# Reading a Nanobody Interface: YqcC Family Protein

How does a small binding domain hold a surface that is greasy in the middle and charged at the edges? The target, a YqcC family protein from Gammaproteobacteria, poses that problem: aromatic and aliphatic side chains on its helices lie beside loops rich in proline, with acids and bases close by. The binder is a nanobody, a single antibody domain that makes contact mainly through its loops, CDR1 to CDR3.

Every structure and every verdict on binding here is computed; none is measured.

Target sequence: MRRGVRLGELLLDLEAALRKAALWESQPPDPQALASTEPFCIDTLDFCQWLQFVFLPRMHEILDAGLPLPDKCAIAEMAEVHFAAVATSCDSVMQVLRRIDAVVAEKPGFPVRR

Starting nanobody: QVQLVESGGGLVQAGDSLRLSCAASGLTGSIDAMGWFRQAPGREREFVASILLFNFGTYGTDSVKGRFAISRDNAKNTMYLQMNSLKPEDTAVYYCAARPGLNLETEPDYWGQGTQVTVSS

Folding the sequences together gives this model.
Amino acid sequence: MRRGVRLGELLLDLEAALRKAALWESQPPDPQALASTEPFCIDTLDFCQWLQFVFLPRMHEILDAGLPLPDKCAIAEMAEVHFAAVATSCDSVMQVLRRIDAVVAEKPGFPVRR
Amino acid sequence: QVQLVESGGGLVQAGDSLRLSCAASGLTGSIDAMGWFRQAPGREREFVASILLFNFGTYGTDSVKGRFAISRDNAKNTMYLQMNSLKPEDTAVYYCAARPGLNLETEPDYWGQGTQVTVSS
């Protein structure tokens, strides 16, 4: 349970970091863009749009429903590739993403029953 | 239409490795997870591992701890199960599965036809 509370706080920090960096959009993307089957919606969304409109809502859904956290989450690794490719630096977003990955990778939660 | 095709099964000796592949086609945006299940003769189908499509987060059952790893190829709509240090008790038909929703306690909606893995001692 402590991991879930700490993760919830980090998700709010991620939103705050995106807003402070002016990377938070007021209008959602086209529903077709959100329905991409490509990893990270790389064909239809910018990475920060993916963070705002896919990653954050899905992580909140896991926490709100009390679902088990995964054993690993490598979002910061993908973000490093993205930011290097576009020559954009956003240290506050990267810091939060690294902390999110670290919290998820701590002591495993309950295993999936079956 | 979602279709899942497994490959990579076979007959190996204990201690060997195999990599299973699941080629997916027709995935929709409503699919949230993919995974592997297995069924040995006379036994119930059991969960092995799954991966969440949105963040590549993974889950695995205790009996394969440290030996199996699930991953997804970003470019190819292909999911993998790397199976190391195989044991005779890993002998089963392995099924790829896909599902909507993040609650992994419910049954997946879509299943492949299965690939046989046989581990001899």
């Amino acid at each position: 349970m402590r991991r879930g509370v700490r993760l919830g706080e980090l998700l709010l920090d991620l939103e705050a970091a995106l807003r402070k960096a002016a990377l938070w959009e007021s209008q959602p993307p086209d529903p077709q863009a959100l329905a991409s089957t490509e990893p990270f919606c790389i064909d239809t969304l910018d990475f920060c749009q993916w963070l705002q409109f896919v990653f954050l809502p899905r992580m909140h859904e896991i926490l709100d429903a009390g679902l088990p956290l995964p054993d690993k989450c490598a979002i910061a690794e993908m973000a490093e590739v993205h930011f290097a490719a576009v020559a954009t630096s956003c240290d506050s977003v990267m810091q939060v993403l690294r902390r999110i990955d670290a919290v998820v990778a701590e002591k495993p939660g309950f295993p999936v029953r079956r | 239409q979602v279709q899942l095709v497994e490959s990579g099964g076979g007959l190996v000796q204990a201690g060997d490795s195999l990599r299973l592949s699941c080629a997916a086609s027709g995935l929709t945006g409503s699919i949230d997870a993919m995974g592997w299940f297995r069924q040995a003769p006379g036994r119930e189908r059991e969960f092995v591992a799954s991966i969440l499509l949105f963040n590549f987060g993974t889950y695995g059952t205790d009996s394969v701890k440290g030996r199996f790893a699930i991953s997804r190829d970003n470019a190819k709509n292909t999911m993998y199960l790397q199976m190391n240090s195989l044991k005779p008790e890993d002998t089963a038909v392995y099924y790829c599965a896909a599902r909507p929703g993040l609650n992994l306690e419910t049954e997946p909606d879509y299943w492949g036809q299965g690939t046989q893995v046989t581990v001899s001692s």

Residues are numbered sequentially along each chain, not by an antibody scheme. In the starting model, binder D32 (CDR1) forms a salt bridge with target R58, CDR2 covers much of the greasy surface, and CDR3 adds contacts at one side. Each variant is compared with the reference, the best design so far, and replaces it only if predicted to bind better.

## 1. Positions 55, 103 and 105

Is binding to the target lower or higher after N55P/N103V/E105T?

Prediction: Lower, by a wide margin; the reference stays. In the reference, N55 (CDR2) packs against target F55, C73 and I75, and N103 (CDR3) against target L67, while E105 has no steady contact. The variant yields no trustworthy placement on the target, so its new contacts cannot be read. Proline's rigidity may disturb CDR2, but that is an inference, and three mutations share the result.

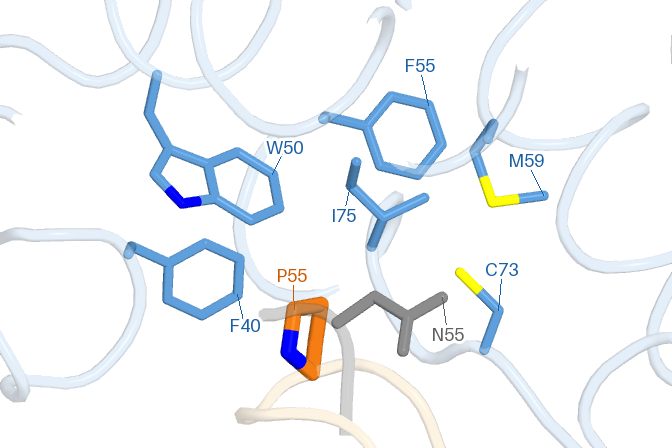
Close-up of N55P, with the old side chain gray, the new one orange, and target residues F40, W50, F55, M59, C73 and I75 blue. Here and below, any dashes link polar atoms that lie close in one sampled model; the description keeps to bonds found in a majority of the models.

## 2. Positions 55, 104 and 105

True or false: N55F/L104P/E105T strengthens binding to the target.

Prediction: True, binding improves, and this variant becomes the reference. Where N55 touched target F55, C73 and I75, the new F55 packs on target W50, F55, M59, P70 and C73. In CDR3, P104 gains packing on target P68, while T105, like E105, makes no steady contact. A likely reason is that an aromatic ring suits this greasy patch better than a polar amide, though the mutations are not separated.

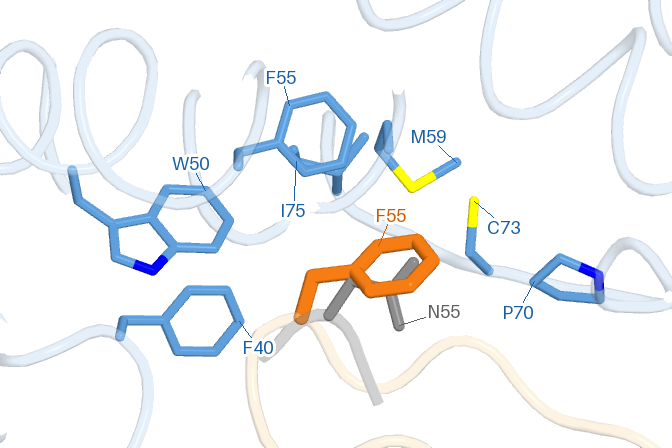
Close-up of N55F with target residues F40, W50, F55, M59, P70, C73 and I75.

## 3. Positions 28, 52 and 57

Is there any binding benefit from T28H/L52W/G57Y?

Prediction: None. It's a large liability, and the reference stays. All three positions only graze the target beforehand: T28 (CDR1) at T37, L52 (CDR2) at I62 and P70, and G57 (CDR2) at P70, K72 and C73. With the mutations, the model finds no dependable pose. Each new side chain is much bulkier, so crowding is a plausible inference, but the culprit cannot be singled out.

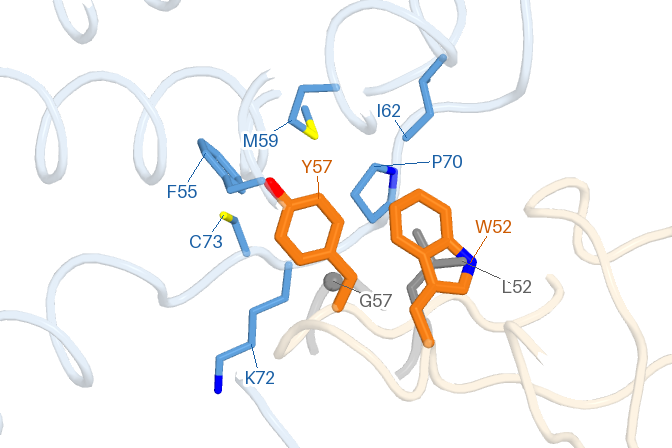
Close-up of G57Y and L52W with target residues F55, M59, I62, P70, K72 and C73.

## 4. Positions 27, 56 and 59

Predict the outcome of L27I/F56L/Y59R on complex formation with the target.

Prediction: Complex formation is favoured, and this variant becomes the reference. I27 (CDR1) grazes target T37 just as L27 did, and L56 (CDR2) keeps the packing of F56 on target P39 and F40. The contacts change most at position 59, also in CDR2. Y59 packed on target P68, L69 and P70, its side chain hydrogen-bonding to the backbone of P68; R59 packs on P68 and D71 and bonds to the backbone of L69. Attraction between arginine and acidic D71 may help, despite the like charge of nearby target R3. That remains an inference from a joint change.

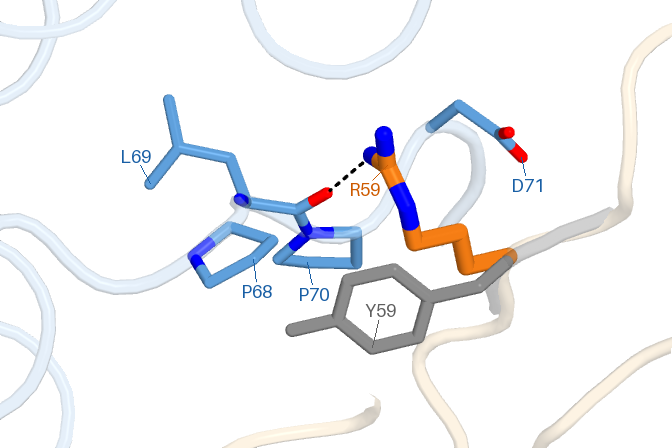
Close-up of Y59R with target residues P68, L69, P70 and D71.

## 5. Positions 28, 56 and 57

Would the binder bind better or worse after T28V/L56E/G57D?

Prediction: Worse, and far worse; the reference stays. L56 packs on target P39 and F40, while T28 and G57 touch the target only lightly. The variant gives no pose worth interpreting. One inference is that L56E places a charge where the partners are greasy, but G57D adds another acid and T28V changes too, so the blame stays shared.

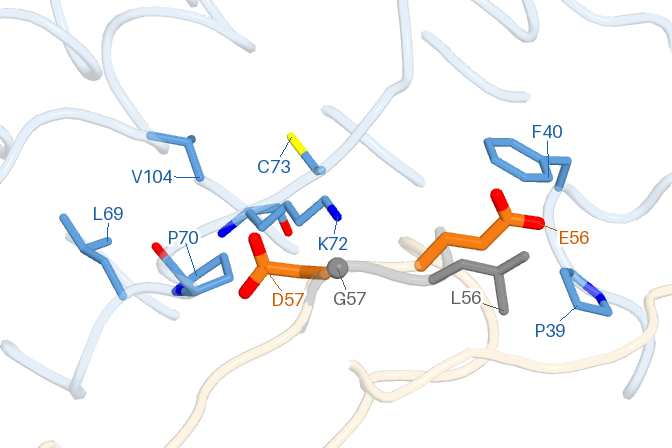
Close-up of G57D and L56E, laid onto the earlier design's pose, with target residues P39, F40, L69, P70, K72, C73 and V104.

## 6. Positions 32, 53 and 102

Characterise the effect of D32E/L53N/L102F on binding to the target.

Prediction: Neutral: binding is about the same, and the reference stays. E32 preserves the salt bridge with target R58, as expected for one acid replacing another. In CDR2, L53 merely brushed P39; N53 packs there and its side chain hydrogen-bonds to the backbone of T37. In CDR3, F102 keeps L102's packing on target E61 and I62 and adds R58. Elsewhere, binder F54 loses packing on target V54, and R59 loses its bond to the backbone of L69. Gains and losses may roughly cancel.

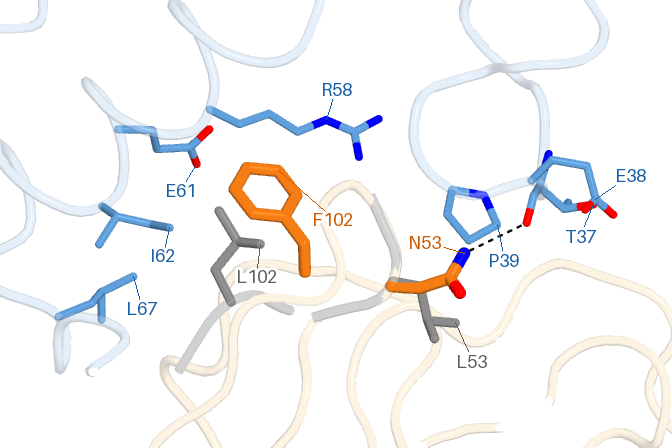
Close-up of L102F and L53N with target residues T37, E38, P39, R58, E61, I62 and L67.

## 7. Positions 54, 59 and 102

Is binding lower or higher after F54M/R59Y/L102Y?

Prediction: Much lower; the reference stays. Binder F54 (CDR2) packs on target V54, F55 and R58. M54 keeps the backbone-to-backbone hydrogen bond with target F40 but packs only on C41 and V54. Y59 returns to its original contacts with P68, L69 and P70, and Y102 even gains a hydrogen bond to R58. Losing the aromatic ring at 54 is a reasonable suspect, not a proven one.

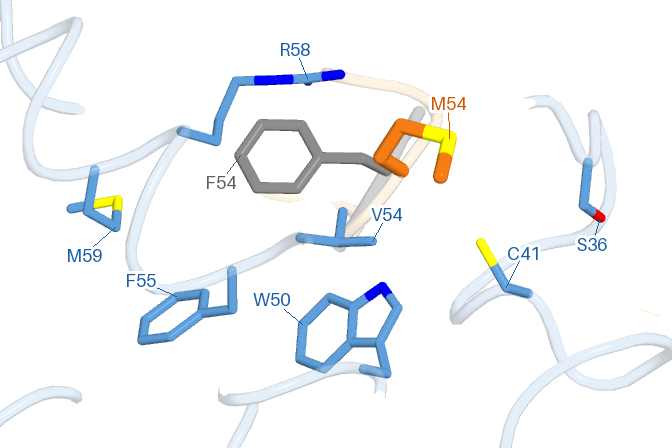
Close-up of F54M with target residues S36, C41, W50, V54, F55, R58 and M59.

## 8. Positions 56, 59 and 104

True or false: L56G/R59Y/P104L strengthens binding to the target.

Prediction: False; binding gets weaker, and the reference stays. G56 has no side chain to cover target P39 and F40, and only grazes K72. Y59 regains its contacts with P68, L69 and P70, but L104 loses P104's packing on P68. T105 picks up P68 and L102 picks up R58, while binder F54 loses its backbone bond with F40 and binder F55 loses F40 and I75. The lost greasy cover at 56 probably contributes.

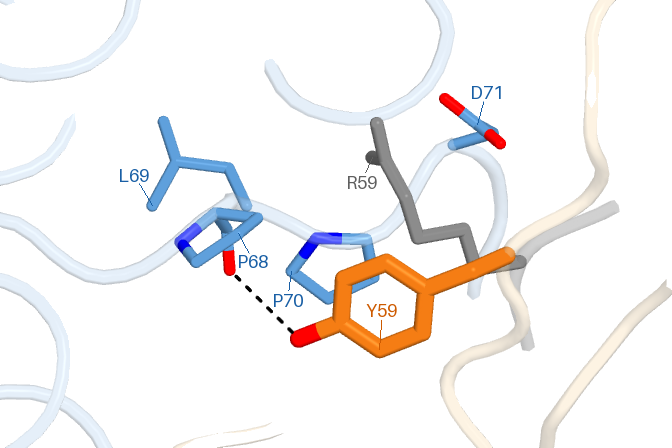
Close-up of R59Y with target residues P68, L69, P70 and D71.

## 9. Positions 27, 54 and 102

Is there any binding benefit from I27T/F54I/L102A?

Prediction: No benefit; it is a severe liability, and the reference stays. Binder F54 packs on target V54, F55 and R58, L102 packs on E61 and I62, and I27 barely reaches T37. No convincing complex emerges with the mutations. Both F54I and L102A shrink a greasy side chain, which may leave the surface poorly filled, but the variant cannot say which matters more.

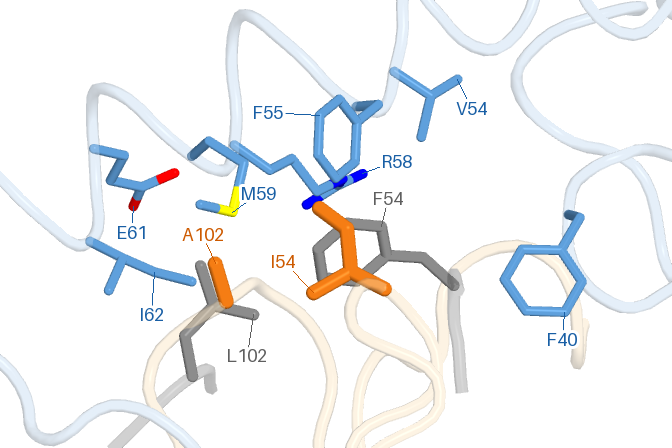
Close-up of F54I and L102A with target residues F40, V54, F55, R58, M59, E61 and I62.

## 10. Positions 32, 55 and 56

Predict the outcome of D32I/F55L/L56Y on complex formation with the target.

Prediction: Complex formation is strongly disfavoured; the reference stays. Three established contacts are altered together: D32's salt bridge with R58, binder F55's packing on target F40, W50, F55, P70, C73 and I75, and L56's packing on P39 and F40. The modelled pose is too uncertain to show what replaces them. Isoleucine cannot form a salt bridge, a likely cost, though not the only candidate.

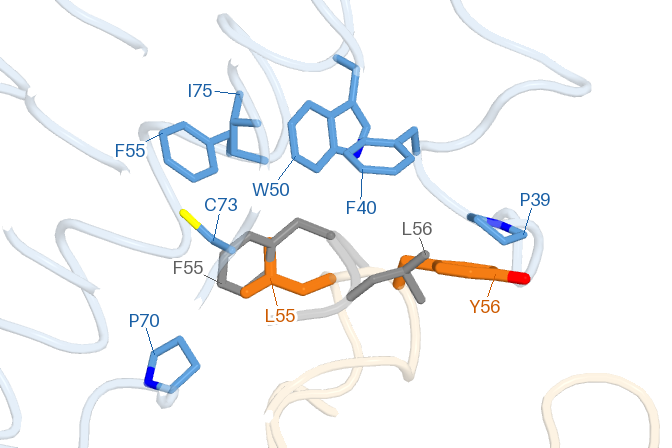
Close-up of F55L and L56Y with target residues P39, F40, W50, F55, P70, C73 and I75.

## 11. Positions 54, 55 and 103

Would the binder bind better or worse after F54Q/F55D/N103W?

Prediction: Far worse; the reference stays. Binder F54 and F55 lie on largely greasy target surface, and N103 packs on L67. The variant loses any reliable pose. Swapping two aromatic rings for an amide and an acid plausibly defeats that greasy contact, although N103W is never tested alone.

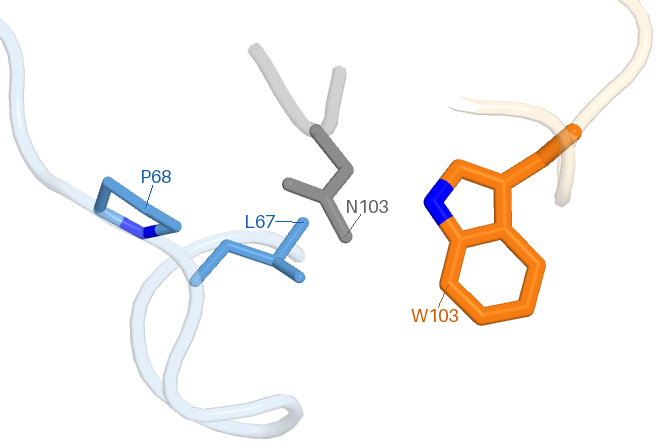
Close-up of N103W, laid onto the earlier design's pose, with target residues L67 and P68.

## 12. Positions 55, 57 and 102

Characterise the effect of F55V/G57A/L102F on binding to the target.

Prediction: Unfavourable: binding suffers badly, and the reference stays. V55 retains target F40, W50, F55 and I75 but drops P70 and C73, which A57 now contacts. F102 adds L67 to E61 and I62, and N103 adds P68, while binder F54 loses V54. Valine's smaller, non-aromatic side chain may fill the patch less well, yet the contact changes look modest beside so large a drop.

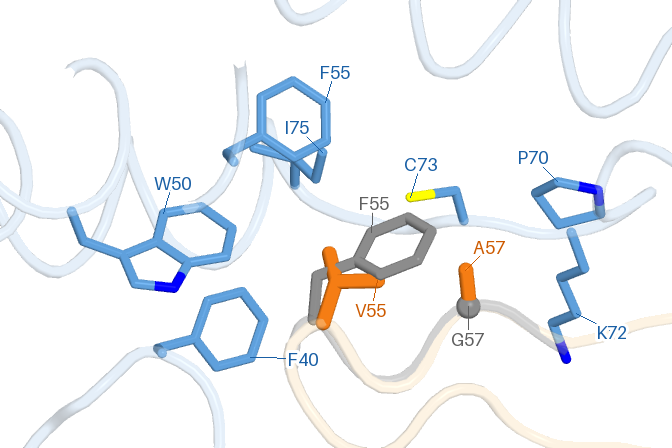
Close-up of F55V and G57A with target residues F40, W50, F55, P70, K72, C73 and I75.

## 13. Positions 54, 58 and 59

Is binding lower or higher after F54V/T58L/R59Q?

Prediction: Lower, by a large amount; the reference stays. Binder F54 contributes aromatic packing, T58 (CDR2) pairs backbone to backbone with target D71 and K72, and R59 reaches P68, L69 and D71. The variant's pose cannot be trusted, so their fate is unknown. F54V removes a ring and R59Q a positive charge; either could hurt, and neither is isolated.

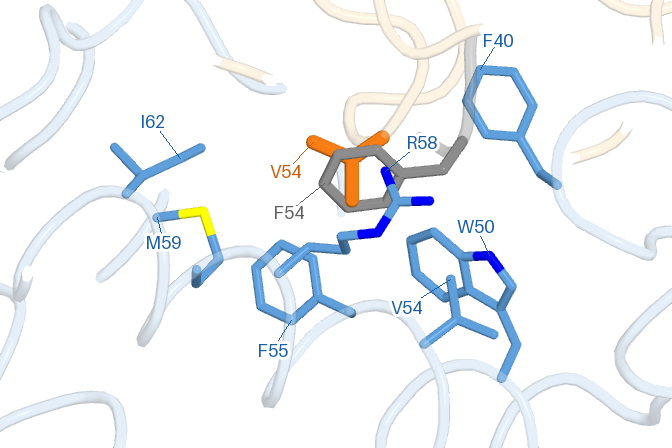
Close-up of F54V with target residues F40, W50, V54, F55, R58, M59 and I62.

## 14. Positions 54, 55 and 104

True or false: F54Y/F55S/P104S strengthens binding to the target.

Prediction: False; binding gets much weaker, and the reference stays. No credible pose survives to show the new contacts. F55S replaces a large ring with a small polar group where the reference meets target W50, F55 and I75, a likely cost. P104S also alters the residue packed on P68, and F54Y adds a hydroxyl, so the effects remain entangled.

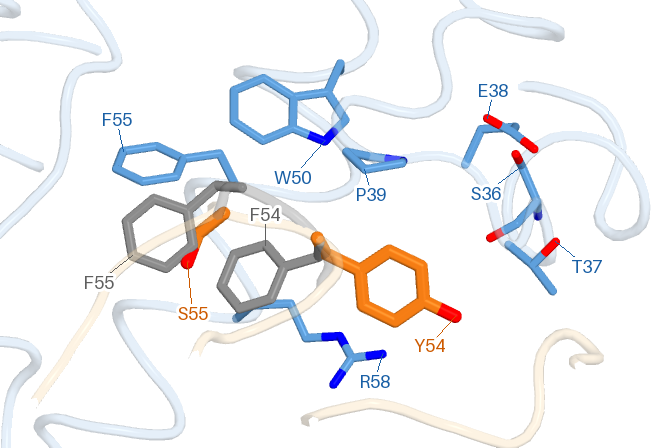
Close-up of F55S and F54Y, laid onto the earlier design's pose, with target residues S36, T37, E38, P39, W50, F55 and R58.

## 15. Positions 52, 55 and 59

Is there any binding benefit from L52V/F55Y/R59Q?

Prediction: None; it is a marked liability, and the reference stays. Y55 still packs on target F40, W50, P70, C73 and I75, losing only F55. Q59 keeps the side-chain bond to the backbone of L69 and packs on P70 and D71, but no longer on P68. V52 loses a faint touch on I62, and binder F54 gains W50. These contacts do not explain so large a fall.

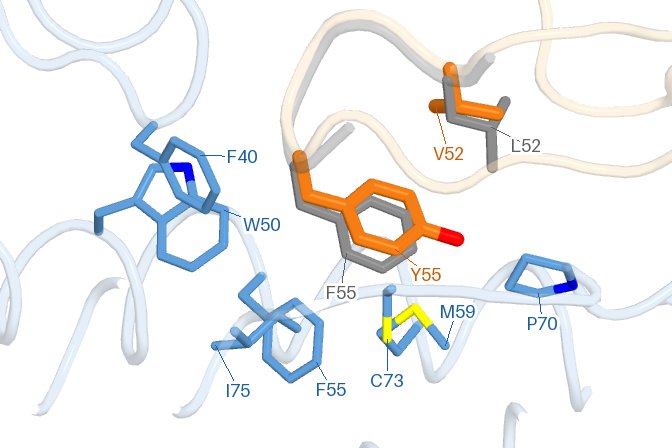
Close-up of F55Y and L52V with target residues F40, W50, F55, M59, P70, C73 and I75.

## 16. Positions 52, 55 and 104

Predict the outcome of L52I/F55Y/P104V on complex formation with the target.

Prediction: Complex formation is strongly disfavoured; the reference stays. Y55 trades target F40 for M59 and keeps W50, F55, P70, C73 and I75. I52 still grazes I62, V104 still packs on P68, and both binder F54 and T105 gain a contact. The contact picture again fails to explain the loss. Tyrosine's added hydroxyl may be unwelcome on this greasy patch, but that is only an inference.

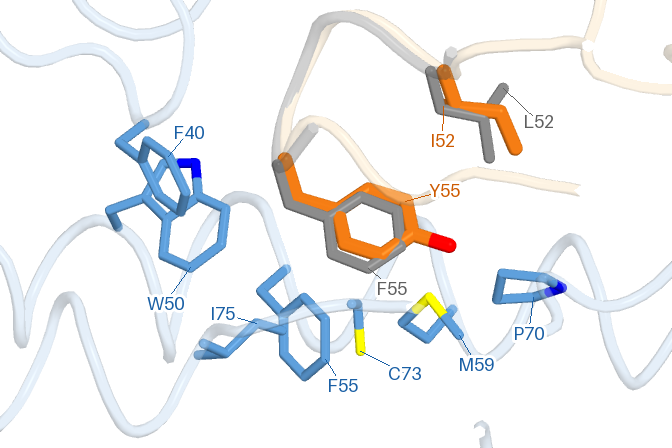
Close-up of F55Y and L52I with target residues F40, W50, F55, M59, P70, C73 and I75.

## The best design and what this target wants

The best design is the variant from question 4, which also carries the mutations from question 2. Relative to the start it has L27I/N55F/F56L/Y59R/L104P/E105T, and it is predicted to bind far better, with moderate confidence in the modelled interface.

Final nanobody: QVQLVESGGGLVQAGDSLRLSCAASGITGSIDAMGWFRQAPGREREFVASILLFFLGTRGTDSVKGRFAISRDNAKNTMYLQMNSLKPEDTAVYYCAARPGLNPTTEPDYWGQGTQVTVSS

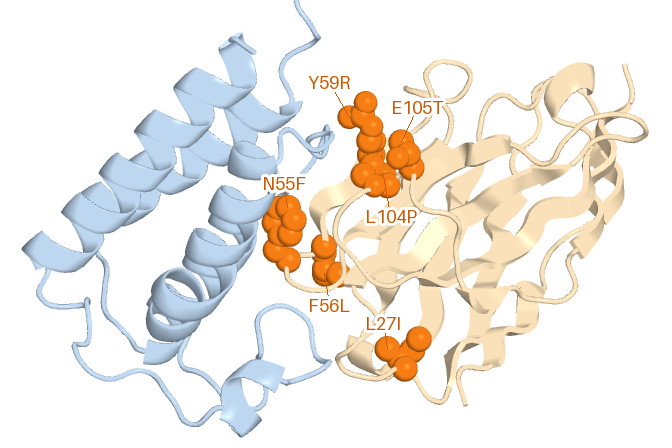
The whole final complex, with the target pale blue, the binder pale orange, and side chains that differ from the start shown as orange spheres.

What does this target want from a binder? Above all, the predictions favor a greasy CDR2. Phenylalanine at 54 and 55 suits the surface around target W50, V54, F55 and I75; every replacement tried at either position in the reference came with a large predicted loss, always in company with other mutations. At 56, phenylalanine and leucine both cover P39 and F40, while variants with glycine, glutamate or tyrosine fare worse.

Around the greasy patch, charge matters. An acid at 32 pairs with target R58, and aspartate and glutamate both serve. Arginine at 59 sits well beside D71, though its own share of the gain is unproven. In CDR3, leucine at 102 is a sound choice and phenylalanine may be tolerated; proline at 104 belongs to the best design, but its separate value is unknown.

What should be avoided? The predictions advise against polar or shrunken side chains at 54 and 55, and against bulk or charge at 57. They also urge caution at 52, where every variant tried did badly. Preserving contacts is not enough: variants carrying F55Y kept most of theirs and still fell far behind.